Side-chain variants of a minibinder against SarZ

The target was the HTH-type transcriptional regulator SarZ from Eubacteriales.

Target sequence: MKYVENRKEVLDREITGSVDRRSETESMEHEEHMQYRECMDHMEQNVWEALHMFRKLNIGSILPRLNKGEFVLMNGIYHVQKKIGSEHGVKMSDLAKYTHALPPAVSRSIKALEKKRYVRRFVDQNDRRNTLVEITESGQEVLQESNAIMDEFIHRVFEKTDKEEMARLVSYIYQQYELAKEELEKIRESQKKAKEATDEEA

Starting binder sequence: SFKEYKEAMKKQTPEEAENIAFLHGLSPEETAALLNFNKTGKGDDKELEEIFAILDKMVYFPLGELYLYMSFDYNN

Structure prediction before any mutation:
Amino acid sequence: MKYVENRKEVLDREITGSVDRRSETESMEHEEHMQYRECMDHMEQNVWEALHMFRKLNIGSILPRLNKGEFVLMNGIYHVQKKIGSEHGVKMSDLAKYTHALPPAVSRSIKALEKKRYVRRFVDQNDRRNTLVEITESGQEVLQESNAIMDEFIHRVFEKTDKEEMARLVSYIYQQYELAKEELEKIRESQKKAKEATDEEA
Amino acid sequence: SFKEYKEAMKKQTPEEAENIAFLHGLSPEETAALLNFNKTGKGDDKELEEIFAILDKMVYFPLGELYLYMSFDYNN
């Protein structure tokens, strides 16, 4: 029975849990690989659970003046302004998009930051439908303090990390990104062909 | 409010909804429910309320936090 040209299709379907059907793997390495594969399947659930445990760490609690959402938003405002070169604030809608947060959550956190006087809101004079946000002088100081605390924390954690193992982990993340990108392109192409077939029949 | 979250979620594109779910570390079941609500406008209100409570806190999945932090600061 001829195997399909599934070396590519295996990458397409099963990259994070890929299965190699070639019989050349019947050695002792094959048995260890099969045990490793079964461990990796449970490990996918365990990795998911372990990453959720990182959520429980509440890393933002080490910041004395900001919670996690406020820290994210202030960094968002700073970087969007710096990257775009805007001297007059950041649109609330752009901030929500750049932080991948729903507008109600952004609005609530900005209100809290405004109450603390770390940001201010104002109406865009060129389009009064837009609310703009900018960081105050005191907000800049708090952001610098908070970034320094977070940078030190991250540095101390990564300082203890085996650099070769971390590089391997990073390479796996890049590999997963590329394979996911390829799979998404195939799905989008199939959806395009299905839509074209439906439109031709209509 | 719950109504505000429902309206905001309906306005997201499918890609935006996927990014929101991923970066906030929703479980596979929570992600499926959120994406279905984004697509159809339908879902169990109790389940959606719990999901929106997570999204309201803006407490991102650890890799999502790292991604946002590095994308903001790495230009230096």
């Amino acid at each position: 029975m001829k195997y399909v040209e599934n070396r590519k299709e295996v990458l397409d379907r099963e990259i994070t849990g890929s299965v190699d059907r070639r019989s050349e793997t019947e050695s002792m390495e094959h048995e260890e690989h099969m045990q490793y594969r079964e461990c990796m399947d449970h490990m996918e659930q365990n990795v998911w659970e372990a990453l959720h445990m990182f959520r429980k760490l509440n890393i933002g609690s080490i910041l004395p003046r900001l919670n996690k959402g406020e820290f994210v938003l202030m960094n968002g405002i700073y970087h969007v302004q710096k990257k775009i070169g805007s001297e007059h604030g950041v649109k609330m809608s752009d901030l929500a998009k750049y932080t991948h947060a729903l507008p109600p959550a952004v609005s609530r956190s900005i209100k809290a930051l405004e109450k603390k006087r770390y940001v201010r809101r104002f109406v865009d004079q060129n389009d009064r439908r837009n609310t703009l946000v900018e960081i105050t002088e005191s907000g800049q100081e708090v952001l610098q303090e908070s970034n320094a605390i977070m940078d030190e924390f991250i540095h101390r954690v990564f300082e203890k990390t085996d650099k070769e193992e971390m590089a391997r982990l990073v390479s796996y993340i890049y590999q997963q990104y590329e394979l996911a990108k390829e799979e998404l392109e195939k799905i989008r192409e199939s959806q395009k062909k299905a839509k074209e077939a439906t439109d031709e029949e209509a | 409010s719950f109504k505000e979250y429902k309206e905001a979620m309906k306005k997201q594109t499918p890609e935006e909804a996927e990014n929101i779910a991923f970066l906030h570390g929703l479980s596979p079941e929570e992600t499926a429910a959120l994406l279905n609500f984004n697509k159809t406008g339908k879902g169990d209100d109790k389940e959606l309320e719990e999901i929106f409570a997570i999204l309201d806190k803006m407490v991102y999945f650890p890799l999502g936090e790292l991604y946002l932090y590095m994308s903001f600061d790495y230009n230096n």

All structures and binding effects described here were computed, and would need to be confirmed by experiment.

When the binder was given the swap Val59Asp, predicted binding was far poorer than for the starting sequence, which served as the first baseline. Val59 lay in a loop and only grazed target Arg55 and Lys68. The aspartate design could not be placed reliably on the target, so there were no new contacts to explain the loss. The swap was not kept.

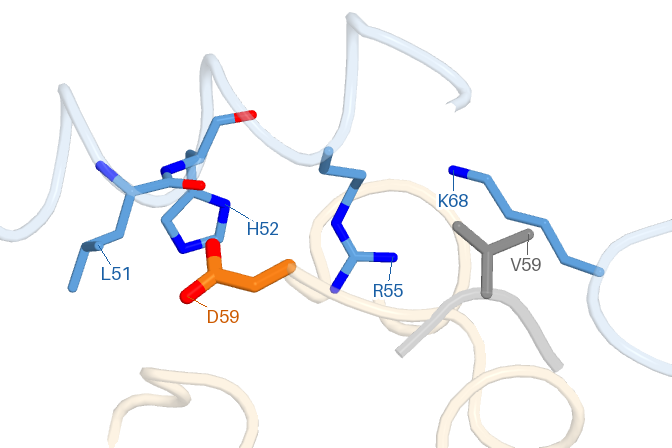
Val59Asp overlaid on the baseline pose, with the old side chain in gray, the new one in orange, and target residues including Arg55 and Lys68 in blue. Each close-up shows one of several predicted models, with close polar atoms joined by dashes; some don't hold up in repeat predictions, and the text doesn't count them.

Owing to Ala8Ile, the modelled interaction was undermined. Ala8, in the binder's first helix, had rested against target Pro104, whereas the isoleucine design had no dependable bound arrangement. A larger, branched side chain may have been hard to fit where the helix approached the target so closely. Alanine was retained.

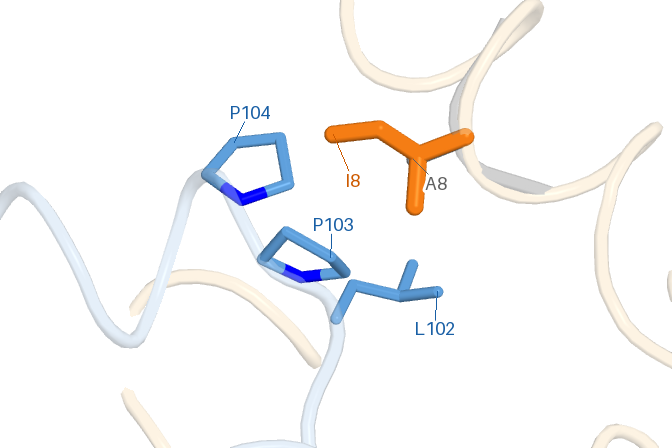
Ala8Ile overlaid on the baseline pose, beside target Leu102, Pro103 and Pro104.

The next design, Tyr60Phe, made little difference to predicted binding. The loop tyrosine had packed against target Val72 and hydrogen-bonded to the backbone of target Thr99. Phenylalanine, lacking the hydroxyl, lost that bond but kept the packing, and its own backbone bonded to target Lys68. This suggested that the ring mattered more than the hydroxyl. The baseline did not change.

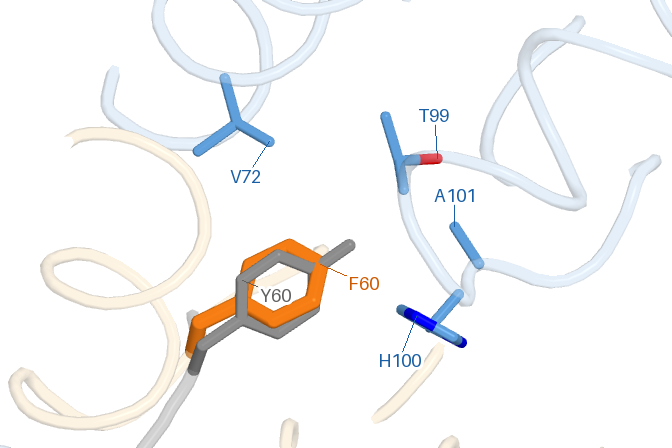
Tyr60Phe with target Val72, Thr99, His100 and Ala101.

Binding after Asp73Lys was predicted to improve. In the binder's fifth helix, Asp73 had placed a negative charge close to target Asp151, and lysine formed a salt bridge with that same residue. Turning a repulsion into an attraction was the likely source of the gain. Binder Leu63 and Leu66 also picked up packing on target Phe54 and Ile154, respectively, although backbone hydrogen bonds from binder His24 and Gly25 to target Arg55 were lost. This design became the baseline.

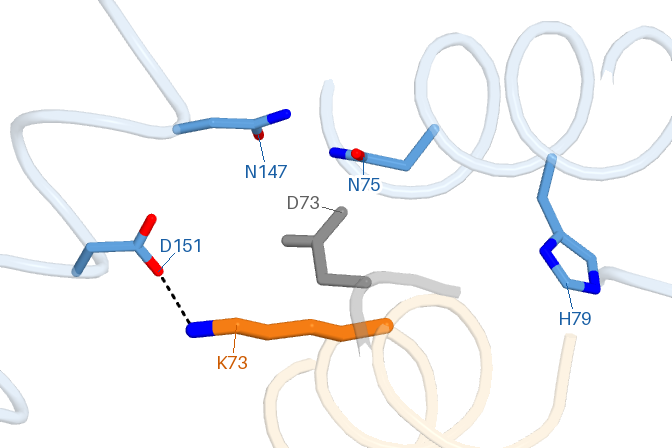
Asp73Lys with target Asn75, His79, Asn147 and Asp151.

With Glu65Leu, the binder's computed hold on the target tightened. Glu65, also in the fifth helix, had lain against target Lys68 and formed a salt bridge with it. Leucine gave up the charge pair but still touched the lysine and also reached target Ile59, as did binder Leu66. The site appeared to reward nonpolar packing more than it had rewarded the salt bridge. Leu65 was carried forward alongside Lys73.

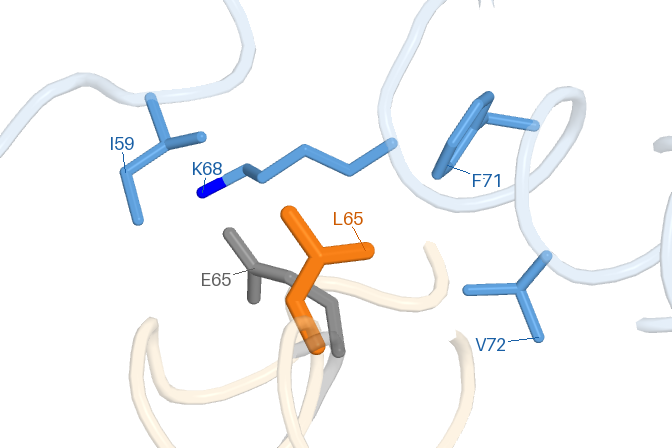
Glu65Leu with target Ile59, Lys68, Phe71 and Val72.

The result for Met58Thr was that predicted binding deteriorated. From its loop, Met58 had reached in among target Gly69, Leu73, Ala101 and Ala105. Threonine made a main-chain hydrogen bond to the backbone of target Gly69 but reproduced none of the packing. Its short, partly polar side chain probably left unfilled a hydrophobic recess that suited the long, flexible methionine. The swap was discarded.

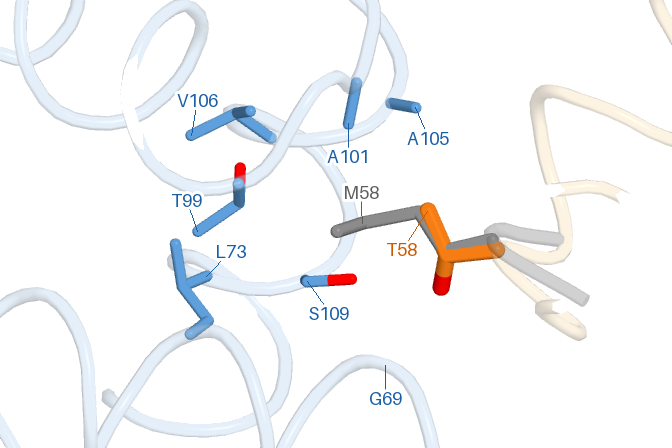
Met58Thr among target residues including Gly69, Leu73, Ala101 and Ala105.

When Tyr60Trp was made, expected binding was much poorer. Tryptophan preserved the tyrosine's contact with target Val72 and its hydrogen bond to the backbone of target Thr99, and added packing on target Gly69 and Thr99. Nearby, however, binder Met58 lost touch with target Gly69 and Ala101 and met target Val106 instead. The bulkier ring may have displaced the methionine, though the contacts did not fully account for so large a drop. Tyr60 stayed in the baseline.

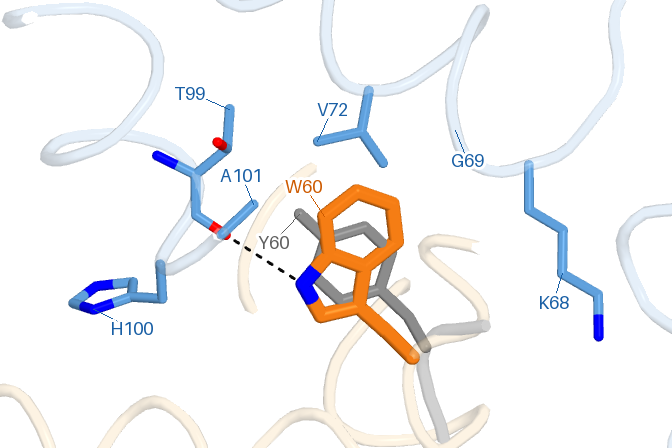
Tyr60Trp with target residues including Gly69, Val72, Thr99 and Ala101.

As a result of Ala8Trp + Tyr69Gln + Lys73His, the modelled interaction was severely weakened. In the fifth helix, Tyr69 had packed against target Phe71, Asn75, Asn147, Met150 and Ile154, with hydrogen bonds to target Asp151 and the backbone of target Asn147. Glutamine retained only the contact with target Phe71. His73 lost the salt bridge to target Asp151 and merely brushed target His79, while Trp8 lay on target Leu102 and Pro103 rather than Pro104. The losses at positions 69 and 73 were plausible causes, but the swaps could not be judged separately. None was kept.

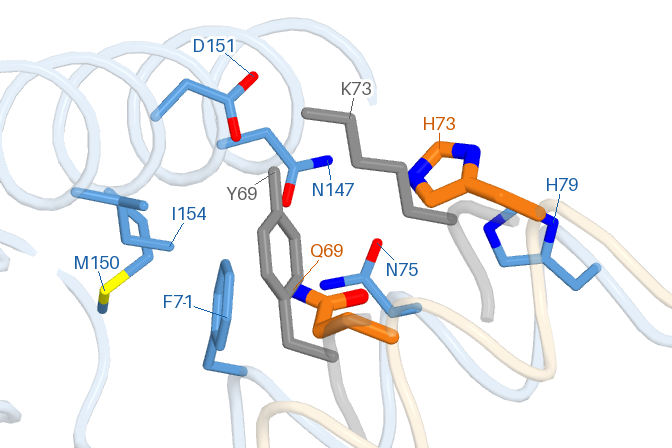
Tyr69Gln + Lys73His with target residues including Phe71, His79, Asn147 and Asp151.

Asn75Gln, in the binder's C-terminal loop, left predicted binding about where it was. The asparagine had packed against target His79, and the longer glutamine made only a glancing contact there. This peripheral interaction seemed to contribute little, and the baseline stood.

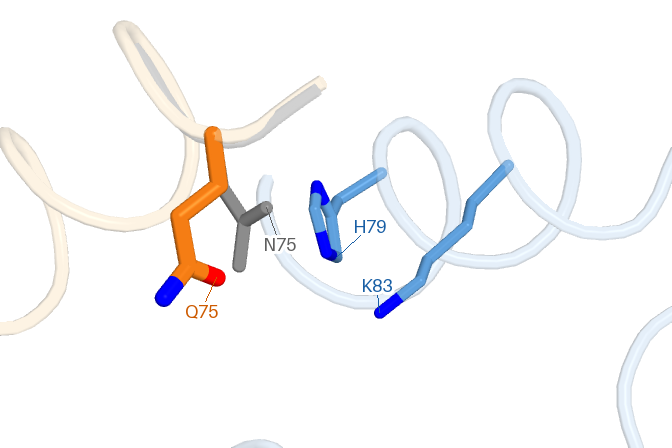
Binder Asn75Gln with target His79 and Lys83.

Binding after Asp56Gln was estimated to be essentially unchanged. Asp56, in the fourth helix, had both packed against target Arg108 and formed a salt bridge with it, whereas neutral glutamine kept just the packing. The charge pair apparently offered little net benefit, as is common where water competes for charged groups. Asp56 remained in place.

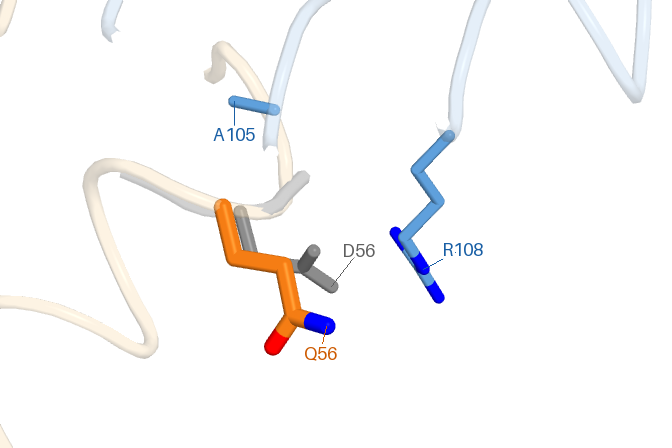
Asp56Gln with target Ala105 and Arg108.

With Glu4Asp, the binder's modelled grip was much the same. Glu4, in the first helix, had leaned on target Pro104, which aspartate, shorter by a methylene group, scarcely reached. Elsewhere, binder Pro28 gained contact with target Trp48. Side-chain reach at position 4 did not appear important, and the swap was not adopted.

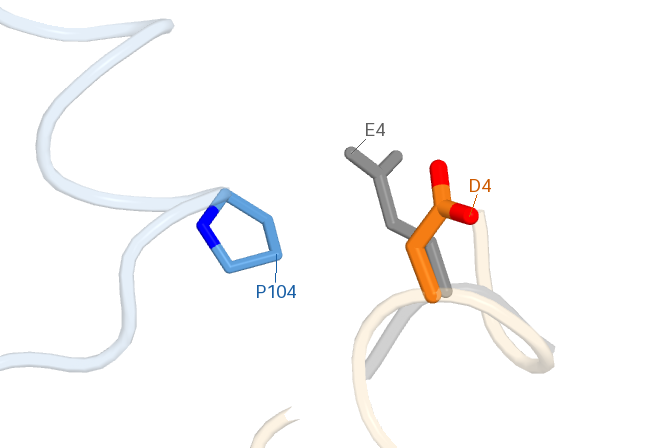
Glu4Asp beside target Pro104.

The finding for Val59Asp, now made on the baseline carrying Leu65 and Lys73, was that predicted binding improved. Where valine had hardly met target Lys68, aspartate formed a salt bridge with it, and the backbone of binder Tyr60 gained a hydrogen bond to the same lysine.

The identical swap had been strongly unfavorable in the starting sequence. One possible reason was that binder Glu65 had then already been paired with target Lys68, so that another acid nearby crowded like charges together. Alternatively, a better-anchored fifth helix may have let the loop accept the change. Asp59 joined the baseline.

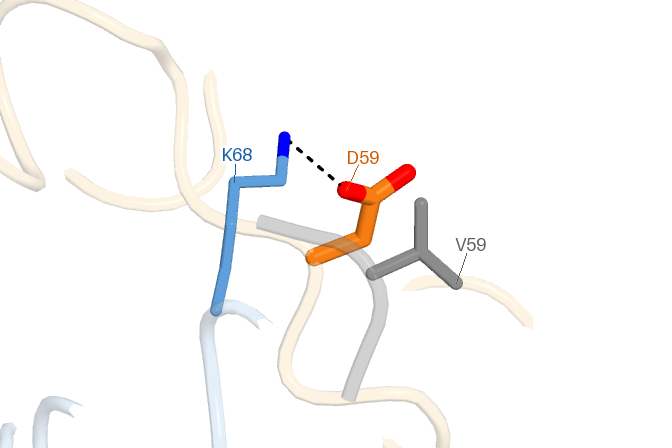
Val59Asp beside target Lys68.

Because of Ile20Ser + Leu66Met + Met70Trp, the computed interaction was badly undermined. Ile20, in the second helix, had covered target His100 and Leu102. In the fifth helix, Leu66 had contacted target Ile59 and Ile154, and Met70 had just skimmed the latter. No trustworthy complex was obtained for this design. Lost hydrophobic surface at position 20 or crowding along the fifth helix could have been responsible, but neither was tested alone. The baseline was retained.

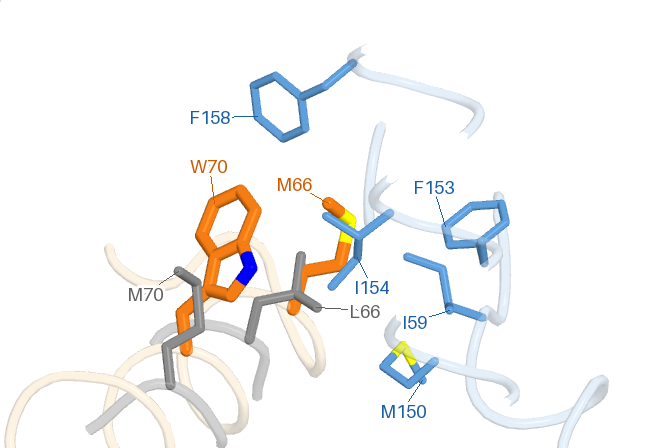
Leu66Met + Met70Trp with target Ile59, Met150, Phe153, Ile154 and Phe158.

The design Leu23Met + Lys57Gly + Leu66Lys greatly impaired predicted binding. Met23, in the second helix, packed against target His100 as leucine had, and position 57, in the fourth, remained only marginally in contact. Lys66 exchanged leucine's packing on target Ile59 and Ile154 for a hydrogen bond to target Asn147. The binder also shifted as a whole, and its Tyr5 came away from target Ala105. A charge facing a hydrophobic patch was a reasonable suspect, although glycine could also have destabilized the fourth helix. All three swaps were dropped.

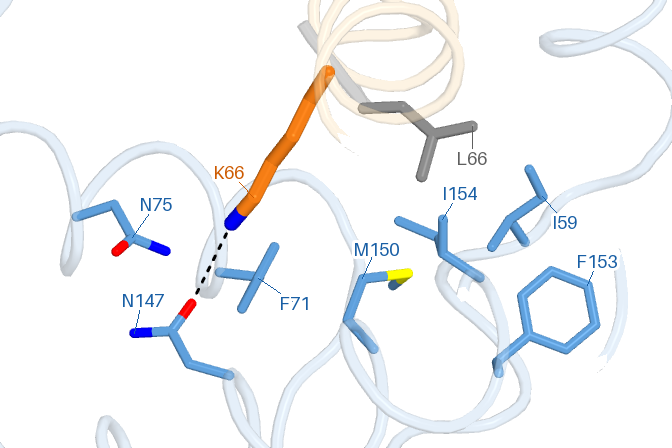
Leu66Lys with target residues including Ile59, Asn147, Met150 and Ile154.

With Phe61Ser + Leu65Phe + Asn76Gln, the binder's predicted hold became firmer. Phe65 kept leucine's contacts with target Ile59 and Lys68 and extended to target Phe71, Val72 and Met150. Both loop positions, by contrast, disengaged. Phe61 had rested on target Phe54 and Arg55, and Asn76 had hydrogen-bonded to target His79 and touched target Lys83, but neither Ser61 nor Gln76 made a lasting contact. The broader packing of Phe65 was the most visible gain, yet this design alone could not assign the credit. All three swaps entered the baseline.

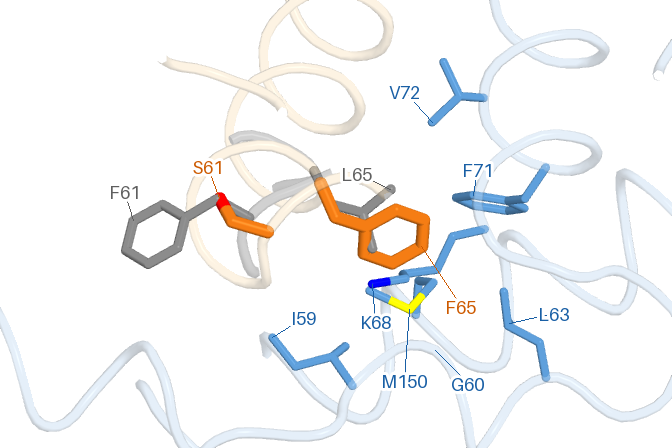
Leu65Phe + Phe61Ser with target residues including Ile59, Lys68, Phe71, Val72 and Met150.

When Pro62His was introduced, binding was expected to be far poorer. Pro62, at the start of the fifth helix, had sat against target Arg55 and Leu57, and the histidine design had no well-defined position on the target. A polar imidazole may have been ill suited to this largely nonpolar surface, but there were no contacts to support that reading. Proline was kept.

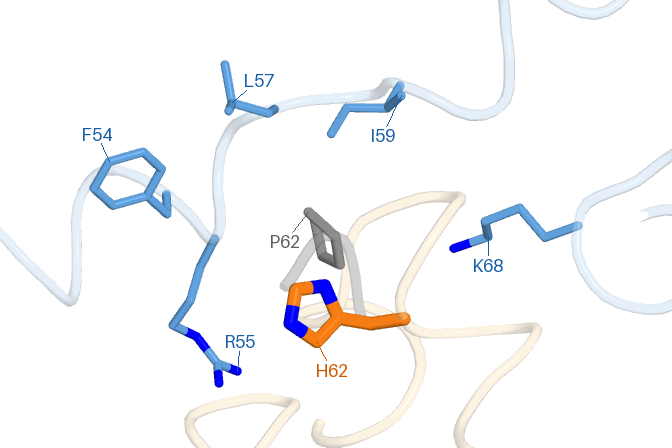
Pro62His overlaid on the baseline pose, near target Phe54, Arg55, Leu57 and Ile59.

Following the reversion Phe65Leu, the modelled interaction was essentially undisturbed. Leucine still packed against target Ile59, Lys68 and Phe71, while giving up target Val72 and Met150. The extra reach of the ring therefore seemed dispensable. By inference, the earlier three-swap gain may have owed more to Phe61Ser or Asn76Gln, although their contacts did not show why. The baseline kept Phe65.

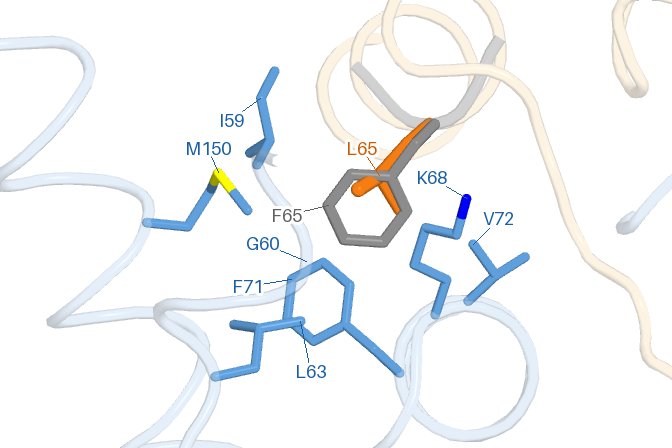
Phe65Leu with target residues including Ile59, Lys68, Phe71, Val72 and Met150.

The outcome for Pro62Phe was that predicted binding held steady. Phenylalanine kept proline's contact with target Leu57, left target Arg55, and spread across target Phe54, Ile59 and Phe153, while binder Tyr69 lost its packing on target Asn147. Tolerance of this large ring suggested that histidine had fared poorly because of its polarity, rather than its size or the removal of proline. The added packing brought no clear advantage, and the swap was not carried forward.

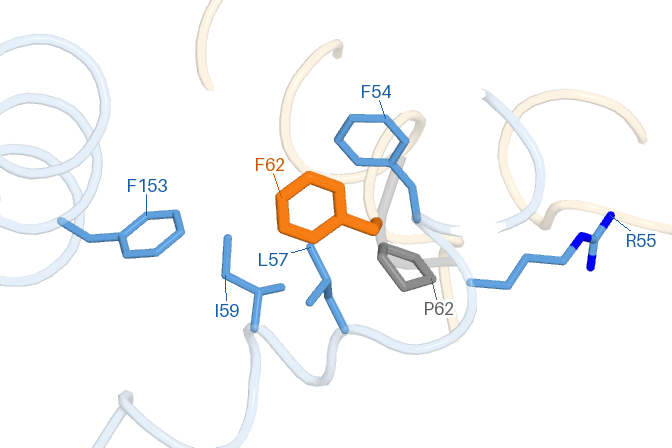
Pro62Phe with target Phe54, Arg55, Leu57, Ile59 and Phe153.

The best design overall differed from the start by Val59Asp + Phe61Ser + Glu65Phe + Asp73Lys + Asn76Gln. It was predicted to bind far better than the starting sequence, and its interface was modelled with confidence.

Final binder sequence: SFKEYKEAMKKQTPEEAENIAFLHGLSPEETAALLNFNKTGKGDDKELEEIFAILDKMDYSPLGFLYLYMSFKYNQ

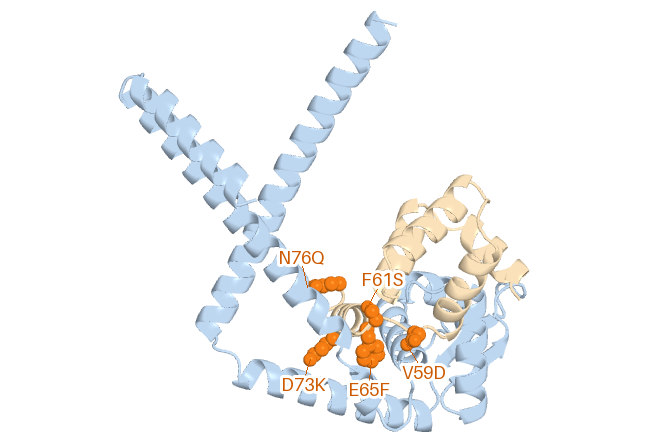
The whole final complex, with the target in pale blue, the binder in pale orange, and the side chains that differ from the start as orange spheres.

Taken together, the predictions favored a fifth helix that presented a hydrophobic face to target Ile59, Phe71 and Met150, with leucine or phenylalanine at binder position 65 and proline or phenylalanine at 62. Binder Leu66 and Tyr69 also lay on this face, and binder Ile20 covered target His100 and Leu102, but these were changed only in combinations, so their individual importance remained uncertain. In the binder's loop before the fifth helix, the predictions preferred a long nonpolar methionine at 58 and tyrosine or phenylalanine at 60, and in its first helix a small alanine at 8. Complementary charges were favored at binder Lys73, opposite target Asp151, and at binder Asp59, opposite target Lys68, the latter only once Leu65 and Lys73 were in place. Binder positions 4, 56 and 75 tolerated conservative swaps.

The predictions argued against an acid at binder position 73, glutamate at 65 (especially together with Asp59), a short polar residue at 58, tryptophan at 60, histidine at 62 and a bulky side chain at 8. They also gave no reason to add contacts for their own sake, since larger rings that touched more of the target were neutral or harmful when compared singly.